The target is the anti-sigma factor antagonist from a Deltaproteobacteria bacterium.

Target sequence: MLSKMYSEGLVWFSIRGDVNLVDIADFLREMQREIATGSRGFILDLSNADHIQRHAFDSLINIKNKLRANGVKLVILCTRKMILDILKVERVPEHFEVMNDPSKVNLSFSFSTNLFAYRN

Starting minibinder sequence: MTPAEQFEAAARRGAQPAIDFLARYAREQGMPDLLADVERVRRIYERAKDRDPSAGKQAVAHLRILVFLYGVP

Here is the predicted structure of the unmutated complex.
Amino acid sequence: MLSKMYSEGLVWFSIRGDVNLVDIADFLREMQREIATGSRGFILDLSNADHIQRHAFDSLINIKNKLRANGVKLVILCTRKMILDILKVERVPEHFEVMNDPSKVNLSFSFSTNLFAYRN
Amino acid sequence: MTPAEQFEAAARRGAQPAIDFLARYAREQGMPDLLADVERVRRIYERAKDRDPSAGKQAVAHLRILVFLYGVP
């Protein structure tokens, strides 16, 4: 189940239970609406996910270039070791910043977009 | 109607019309990567449709993600 909240200029999405392609499509739709209103920093919290469908991993990875092209940063948060290990096996951290500590999320958004914009 | 609206109309009729619409769109627009991705959705759907009652819903969700990724207007 997808939920949304706002915190300090960031849009925080959470998906609970089983994460499938329907959940990813809903997340993208809601994120697109928030981008249209000016938001550029997003968190996808998977800490309450019990299972992630394999095609959902592929779909999540495929959105990276679209987000970068729009100046959007997405951080994946997960405090559950079992899900973190699955994300690593599926190579999600190669495409997105993945964090296990919600208290550090704001650091991920502080310097990354202005001073460290890569010329690559 | 925009292509994204036409896609949604097809998707309301079912997974097969949605797949067929977006494949035709990709061919007409000269978008071979989109076409390849749509044909992968078709293969996944065809393998699942008789065994998984959610297969159509998942195929449509996958196609919606492709509409987002490729910027279908």

All structures and outcomes here are computed, and none has been checked by experiment.

## Step 1: A61W

A61 sits on the binder's fourth helix, where its methyl group rests against the target's L21 and V22. The edit replaces it with tryptophan, the largest side chain.

Predicted affinity is lower, and the starting design remains the parent. The variant cannot be placed on the target with confidence, so it has no new contacts to read. Leucine and valine are reasonable partners for a nonpolar ring, which makes size the likely problem. Alanine lets the helix lie close to the target, and an indole in the same space probably pushes the two apart.

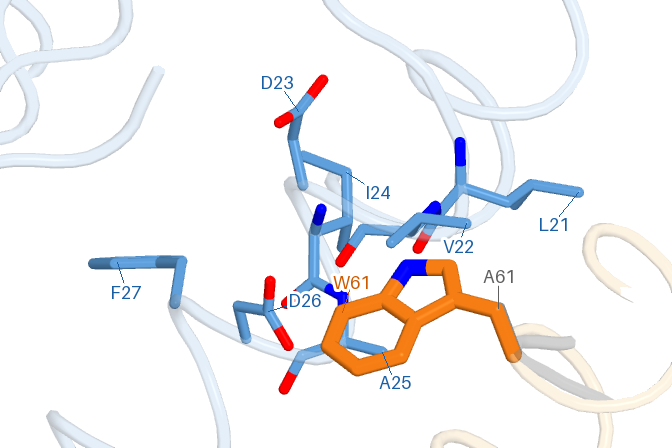
A61W is laid onto the parent's pose near target residues L21, V22 and A25, with the old side chain in gray, the new one in orange and the target's residues in blue. In every panel, a dashed line is a polar contact in that particular model; the discussion ignores those that don't recur across predictions.

## Step 2: I44R

On the binder's third helix, I44 only grazes the target's H55. Arginine exchanges this branched hydrocarbon for a longer, flexible side chain with a charged tip.

The variant outperforms the parent in silico, and I44R is carried forward. R44 both lies against H55 and forms a hydrogen bond with it. Reach and polarity plausibly work together here: the arginine spans a gap that isoleucine hardly crosses, and its guanidinium group can donate a hydrogen bond to an unprotonated nitrogen of the histidine ring.

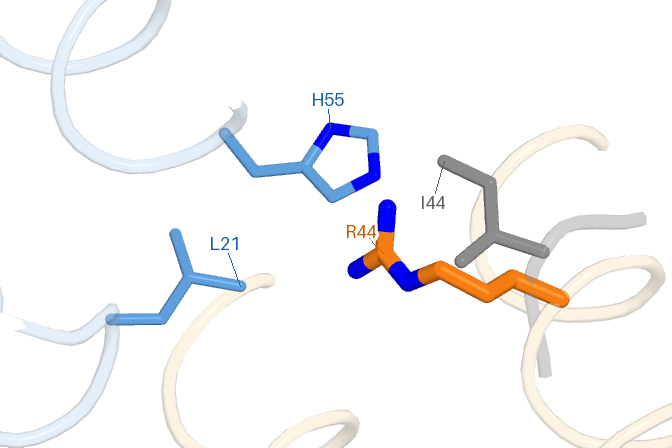
I44R is shown with the target's L21 and H55.

## Step 3: Q58N

The binder's Q58, on the fourth helix, makes a hydrogen bond to Q53 in a loop of the target. Asparagine keeps the amide group and shortens the side chain by one methylene.

Predicted affinity falls sharply, so the parent keeps Q58. No reliable bound arrangement emerges for the variant. Since the functional group is unchanged, the likely explanation is geometric. Hydrogen bonds tolerate only a narrow range of distances and angles, and the shorter side chain may leave its amide out of reach of the target's Q53.

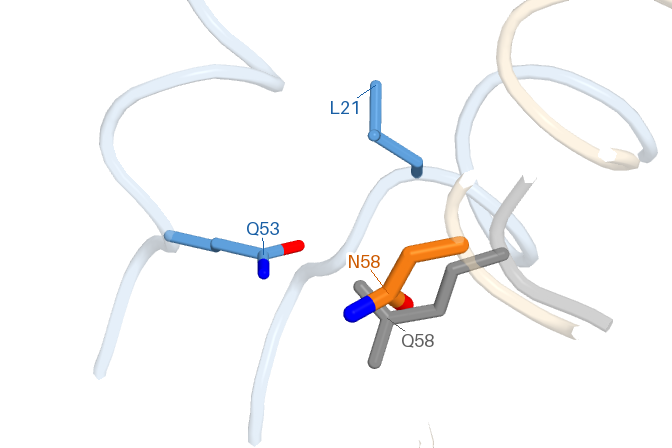
Q58N appears alongside target residues L21 and Q53.

## Step 4: A61P

This edit puts proline in place of the binder's A61, the small residue tucked against the target's L21 and V22.

The variant underperforms by a wide margin in silico and is dropped. Its position on the target is uncertain. Proline is compact, but it lacks the backbone NH that a helix needs for hydrogen bonding, and its ring crowds the preceding turn. It probably distorts the helix that holds most of the contact residues. Together with A61W, this suggests that position 61 needs to be both small and comfortable in a helix.

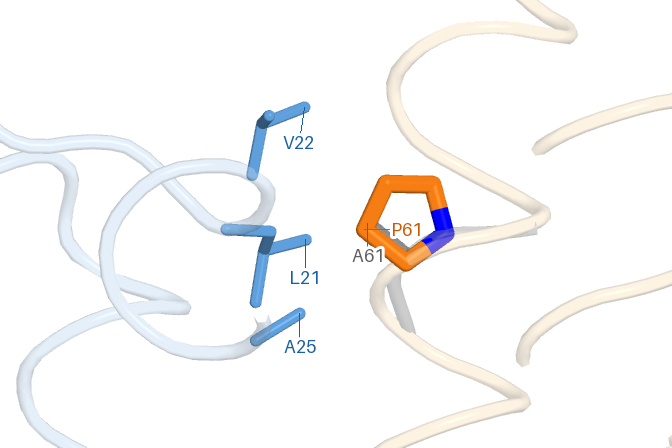
A61P is superimposed on the parent's pose, next to the target's L21, V22 and A25.

## Step 5: R44Y

In the parent, the binder's R44 leans on the target's H55 and hydrogen-bonds to it. Tyrosine offers an aromatic ring and a hydroxyl group instead.

The result is a much lower predicted affinity, and R44 stays. The modelled complex is too uncertain to show where the tyrosine goes. In principle it could stack with a histidine or hydrogen-bond to it, but its broad, rigid ring has few ways to adjust. Losing the arginine contact seems insufficient as an explanation, because isoleucine is tolerated here while hardly touching H55. A poor fit of the ring itself is the more likely cause.

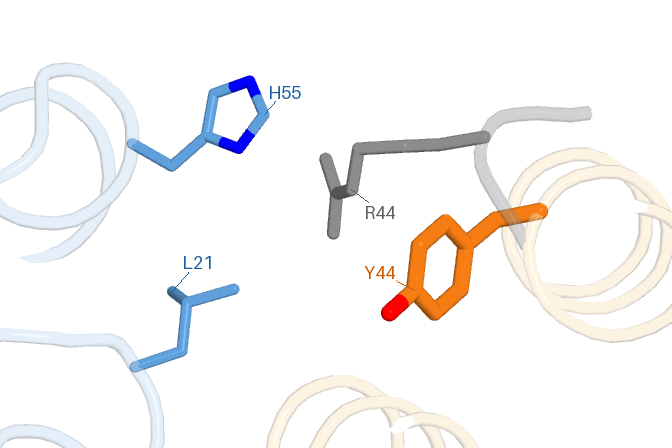
R44Y is drawn beside L21 and H55 of the target.

## Step 6: F7L

F7 belongs to the binder's first helix and has no consistent contact with the target. Leucine keeps the position hydrophobic while removing the aromatic ring.

In silico, this variant outperforms the parent, and the new parent carries F7L/I44R. L7 makes no consistent contact with the target either, so the interface does not explain the gain. Leucine favors helices and may settle better within the binder's own fold, but that is conjecture.

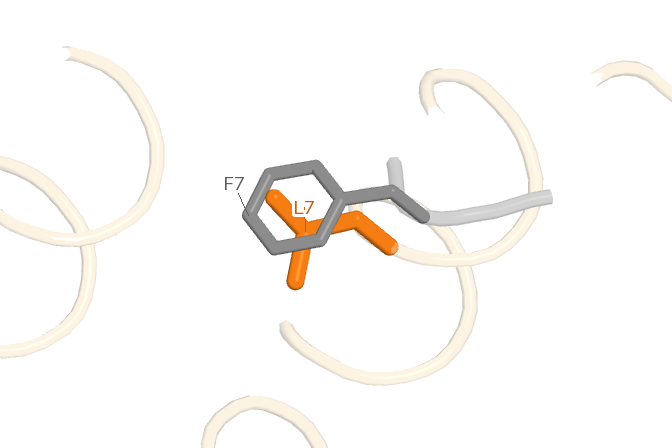
F7L is shown in close-up, with no target residue near enough to be drawn.

## Step 7: L69N

Near the end of the binder's fourth helix, L69 sits against the target's N62 and I63. Asparagine has a similar branched outline but is shorter and polar.

Predicted affinity is far lower with this edit, and L69 is retained. The variant has no dependable docked structure. An amide might seem a suitable partner for the target's N62, but it would also face the hydrocarbon side chain of I63. The edit probably gives up useful hydrophobic packing and asks a polar group to shed water without enough compensation. Asparagine's weak preference for helices may add to the cost.

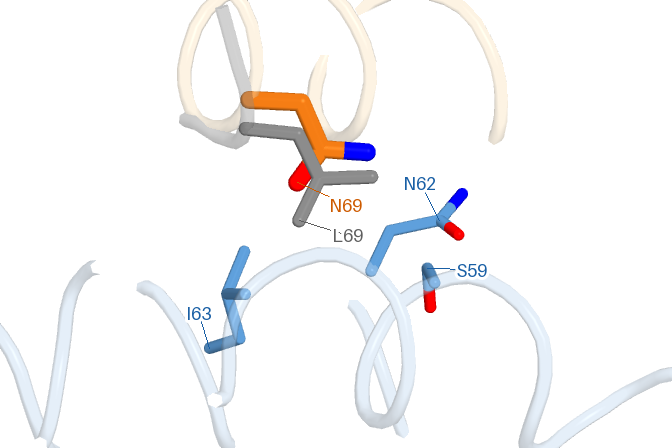
L69N is pictured with the target's S59, N62 and I63.

## Step 8: R44I

The binder's R44 still rests on the target's H55, although the hydrogen bond is not evident in this parent's model. The edit restores the original isoleucine, now in the presence of L7.

The reversion underperforms in silico, leaving the parent unchanged. I44 again makes only glancing contact with H55, and elsewhere the binder's K57 loses its contact with the target's V22. Arginine is thus preferred to isoleucine with either residue at position 7. Because that preference holds without a clear hydrogen bond, the ability to reach H55 and lie against it may be the more dependable part of the benefit.

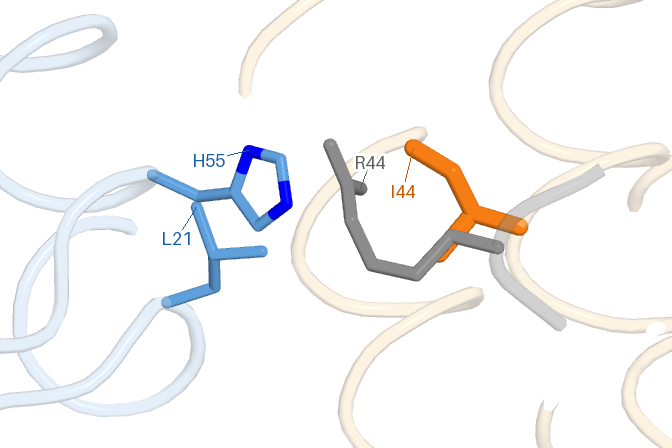
R44I is displayed near target residues L21 and H55.

## Step 9: Y70H

Y70, at the end of the binder's fourth helix, is not in steady contact with the target. Histidine replaces its phenol with a smaller, more polar ring.

Predicted affinity rises substantially, and F7L/I44R/Y70H becomes the parent. H70 has no steady contact of its own, but the packing around it changes. The binder's I65 gains the target's I63 and loses L28, while the binder's F68 picks up the target's L67. The contact between the binder's K57 and the target's V22 disappears.

The effect appears to be indirect. The smaller ring may let the end of the helix settle more snugly against the target's I63 and L67, though the contacts do not establish a mechanism. The K57 contact is lost here in a favorable edit and in step 8 in an unfavorable one, so it seems dispensable.

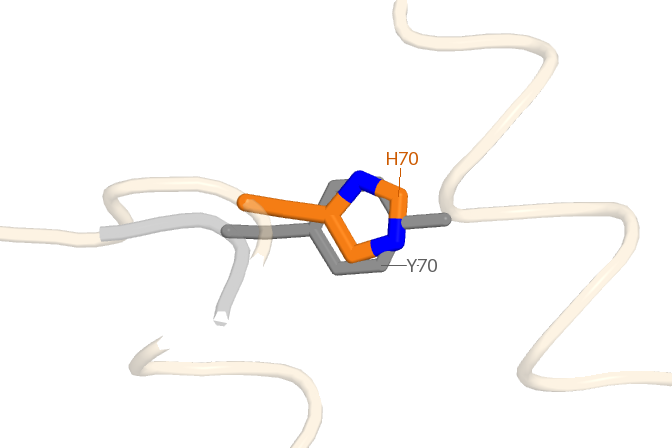
Y70H is seen on the binder, with no target residue within drawing range.

## Step 10: I65V

The binder's I65 lies in the middle of the contact face of the fourth helix, against the target's I24, A25, S59 and I63. Valine keeps the branching and the nonpolar character, with one carbon fewer.

This variant heavily underperforms the parent in silico and is not kept. The prediction no longer settles on a trustworthy complex. I65 bridges two target helices, with I24 and A25 on one and S59 and I63 on the other. Valine probably cannot fill that space as fully, which illustrates how a conservative edit can be costly at a closely packed site.

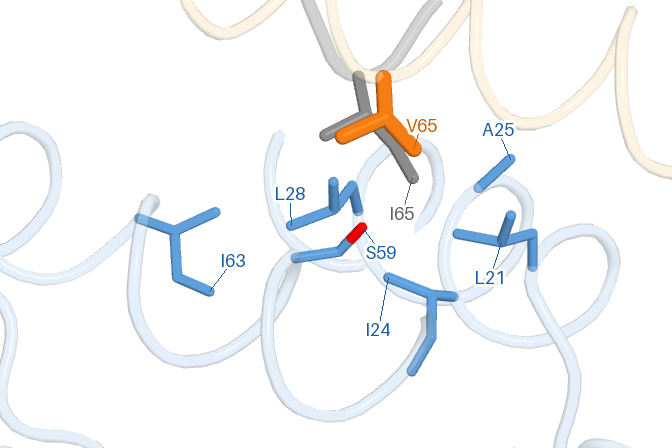
I65V is shown among the target's L21, I24, A25, L28, S59 and I63.

## Step 11: F68L

The ring of the binder's F68 spreads across the target's L28, Q32, I63, K66 and L67. Leucine is also hydrophobic, but smaller and without a flat face.

A large drop in predicted affinity follows, so F68 stays in the parent. There is no convincing bound model of the variant. This patch of the target combines nonpolar side chains with glutamine and lysine, whose methylene groups can also pack against a ring. Leucine likely covers too little of it, implying that hydrophobicity alone is not enough.

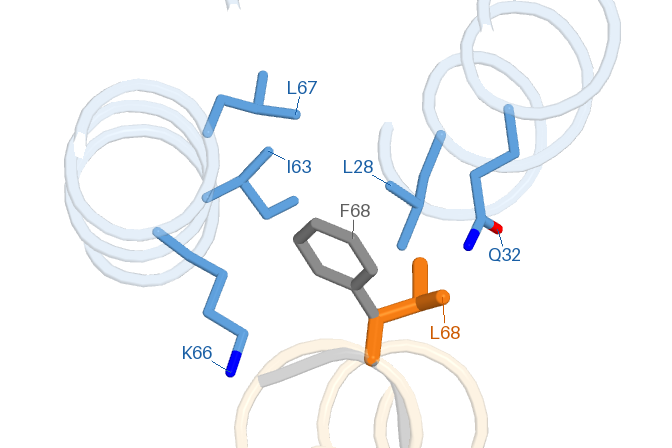
F68L is overlaid on the parent's pose, with target residues L28, Q32, I63, K66 and L67.

## Step 12: F68N

Here the binder's F68, with the same contacts to the target's L28, Q32, I63, K66 and L67, is replaced by a small, polar asparagine.

The variant falls well short of the parent in silico and is set aside. Its placement is unreliable, with no evidence that the amide finds a partner in the target's Q32 or K66. Both replacements at position 68 remove the ring and reduce the volume, so lost coverage of the patch is the simplest shared explanation. Asparagine would also bring a polar group against the target's leucines and isoleucine.

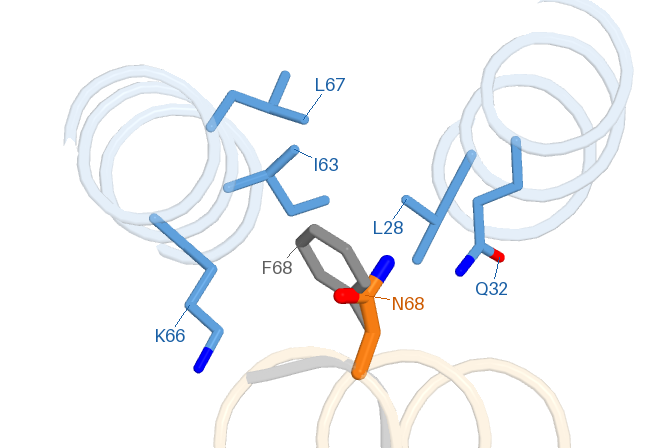
F68N is placed on the parent's pose amid the target's L28, Q32, I63, K66 and L67.

## Step 13: Q58E

In the current parent, the binder's Q58 touches the target's N20 as well as hydrogen-bonding to Q53. Glutamate preserves its length and shape while turning the neutral amide into a negatively charged carboxylate.

Predicted affinity is much lower, and the edit goes no further. A well-defined complex is not obtained. Glutamine can both donate and accept hydrogen bonds, whereas a carboxylate only accepts them and is harder to remove from water. Either difference could matter beside the target's neutral N20 and Q53. Set against Q58N, the result suggests that length and chemistry each count.

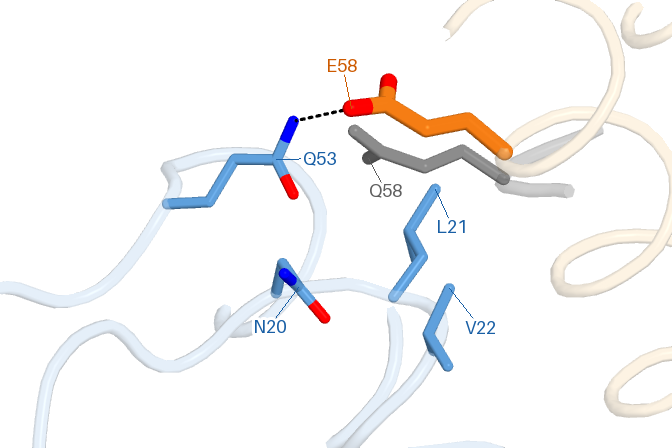
Q58E is drawn with N20, L21, V22 and Q53 of the target.

## Step 14: H62N

H62, on the binder's fourth helix, lies against the target's L21. Asparagine can mimic some of histidine's hydrogen bonding but has no ring.

In silico, the variant underperforms badly, and the parent keeps H62. The binder's location on the target becomes uncertain. Histidine's role in the parent is packing, so the likely loss is the flat surface it presents to L21. A smaller amide would cover that leucine less well and may also weaken the helix.

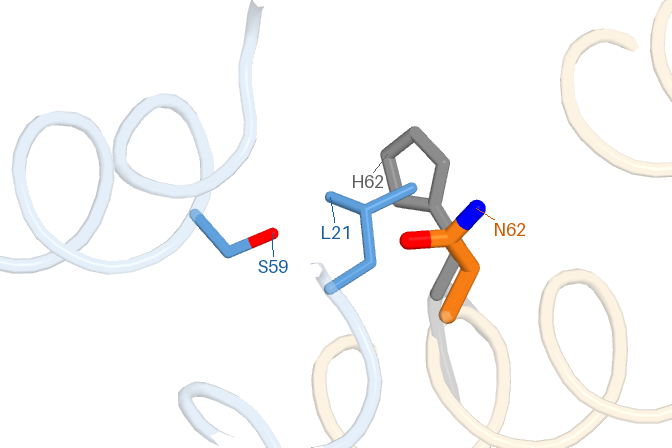
H62N appears next to the target's L21 and S59.

## Step 15: Q58R

The binder's Q58, which contacts the target's N20 and hydrogen-bonds to Q53, is changed to the longer, positively charged arginine.

Predicted affinity is far below the parent's, so glutamine remains. This variant also lacks a credible bound structure. Arginine is a capable hydrogen-bond donor, but its bulkier tip may overshoot Q53 or crowd the site. With a shorter amide, an acid and a base all disfavored, the position seems to need a neutral amide at glutamine's particular reach.

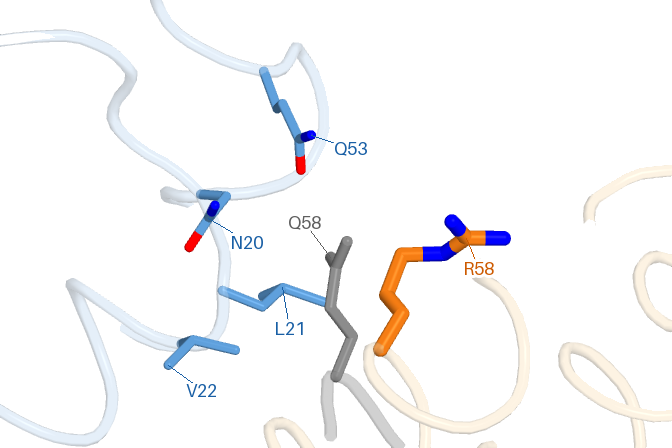
Q58R is viewed alongside target residues N20, L21, V22 and Q53.

## Step 16: G71S

G71 lies in the loop after the binder's fourth helix and just brushes the target's K66. Serine adds a small side chain bearing a hydroxyl group.

Predicted affinity is essentially unchanged, and the parent keeps G71. S71 does form a hydrogen bond with K66. At the edge of an interface, such a bond may simply replace those that both partners already make with water, so an added contact need not bring a net gain.

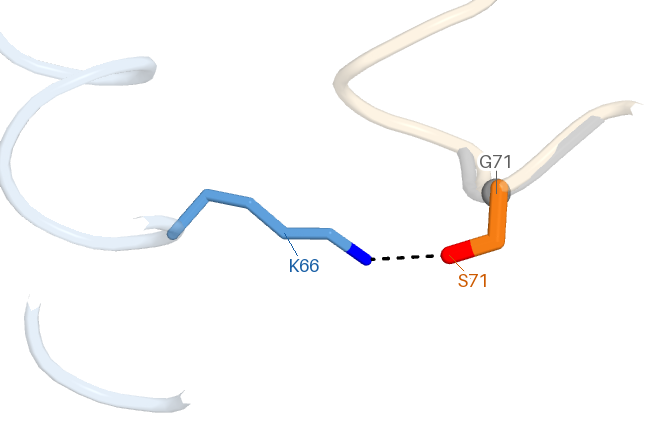
G71S is shown with the target's K66.

## What the target wants

The best design is F7L/I44R/Y70H, which far outperforms the starting design in silico and has a confidently predicted interface.

Final sequence: MTPAEQLEAAARRGAQPAIDFLARYAREQGMPDLLADVERVRRRYERAKDRDPSAGKQAVAHLRILVFLHGVP

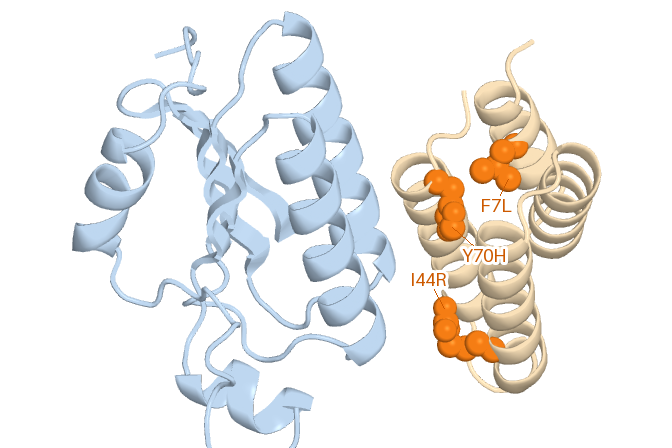
The whole final complex is shown with the target in pale blue, the binder in pale orange and the side chains that differ from the start as orange spheres.

The predictions favor an intact fourth helix with closely fitted side chains. Its hydrophobic center is the binder's I65, spanning the target's I24, A25, S59 and I63, and the aromatic F68, covering the target's L28, Q32, I63, K66 and L67. The binder's L69 extends this nonpolar face over the target's N62 and I63. Earlier in the helix, the preferred residues are a small alanine at 61 against the target's L21 and V22, and a histidine ring at 62 against the same L21.

For the polar contacts, the models favor glutamine at binder position 58, facing the target's N20 and Q53, and a long, flexible arginine at 44 to reach the target's H55. Binder residues L7 and H70 are also favored despite having no steady target contact, so positions beside and behind the interface deserve attention.

The changes predicted to weaken binding are bulk or proline at binder position 61, smaller side chains at 62, 65 or 68, a polar amide at 69, shortening or charge at 58, and isoleucine or tyrosine at 44. An extra hydrogen bond from position 71 at the rim brings no computed advantage.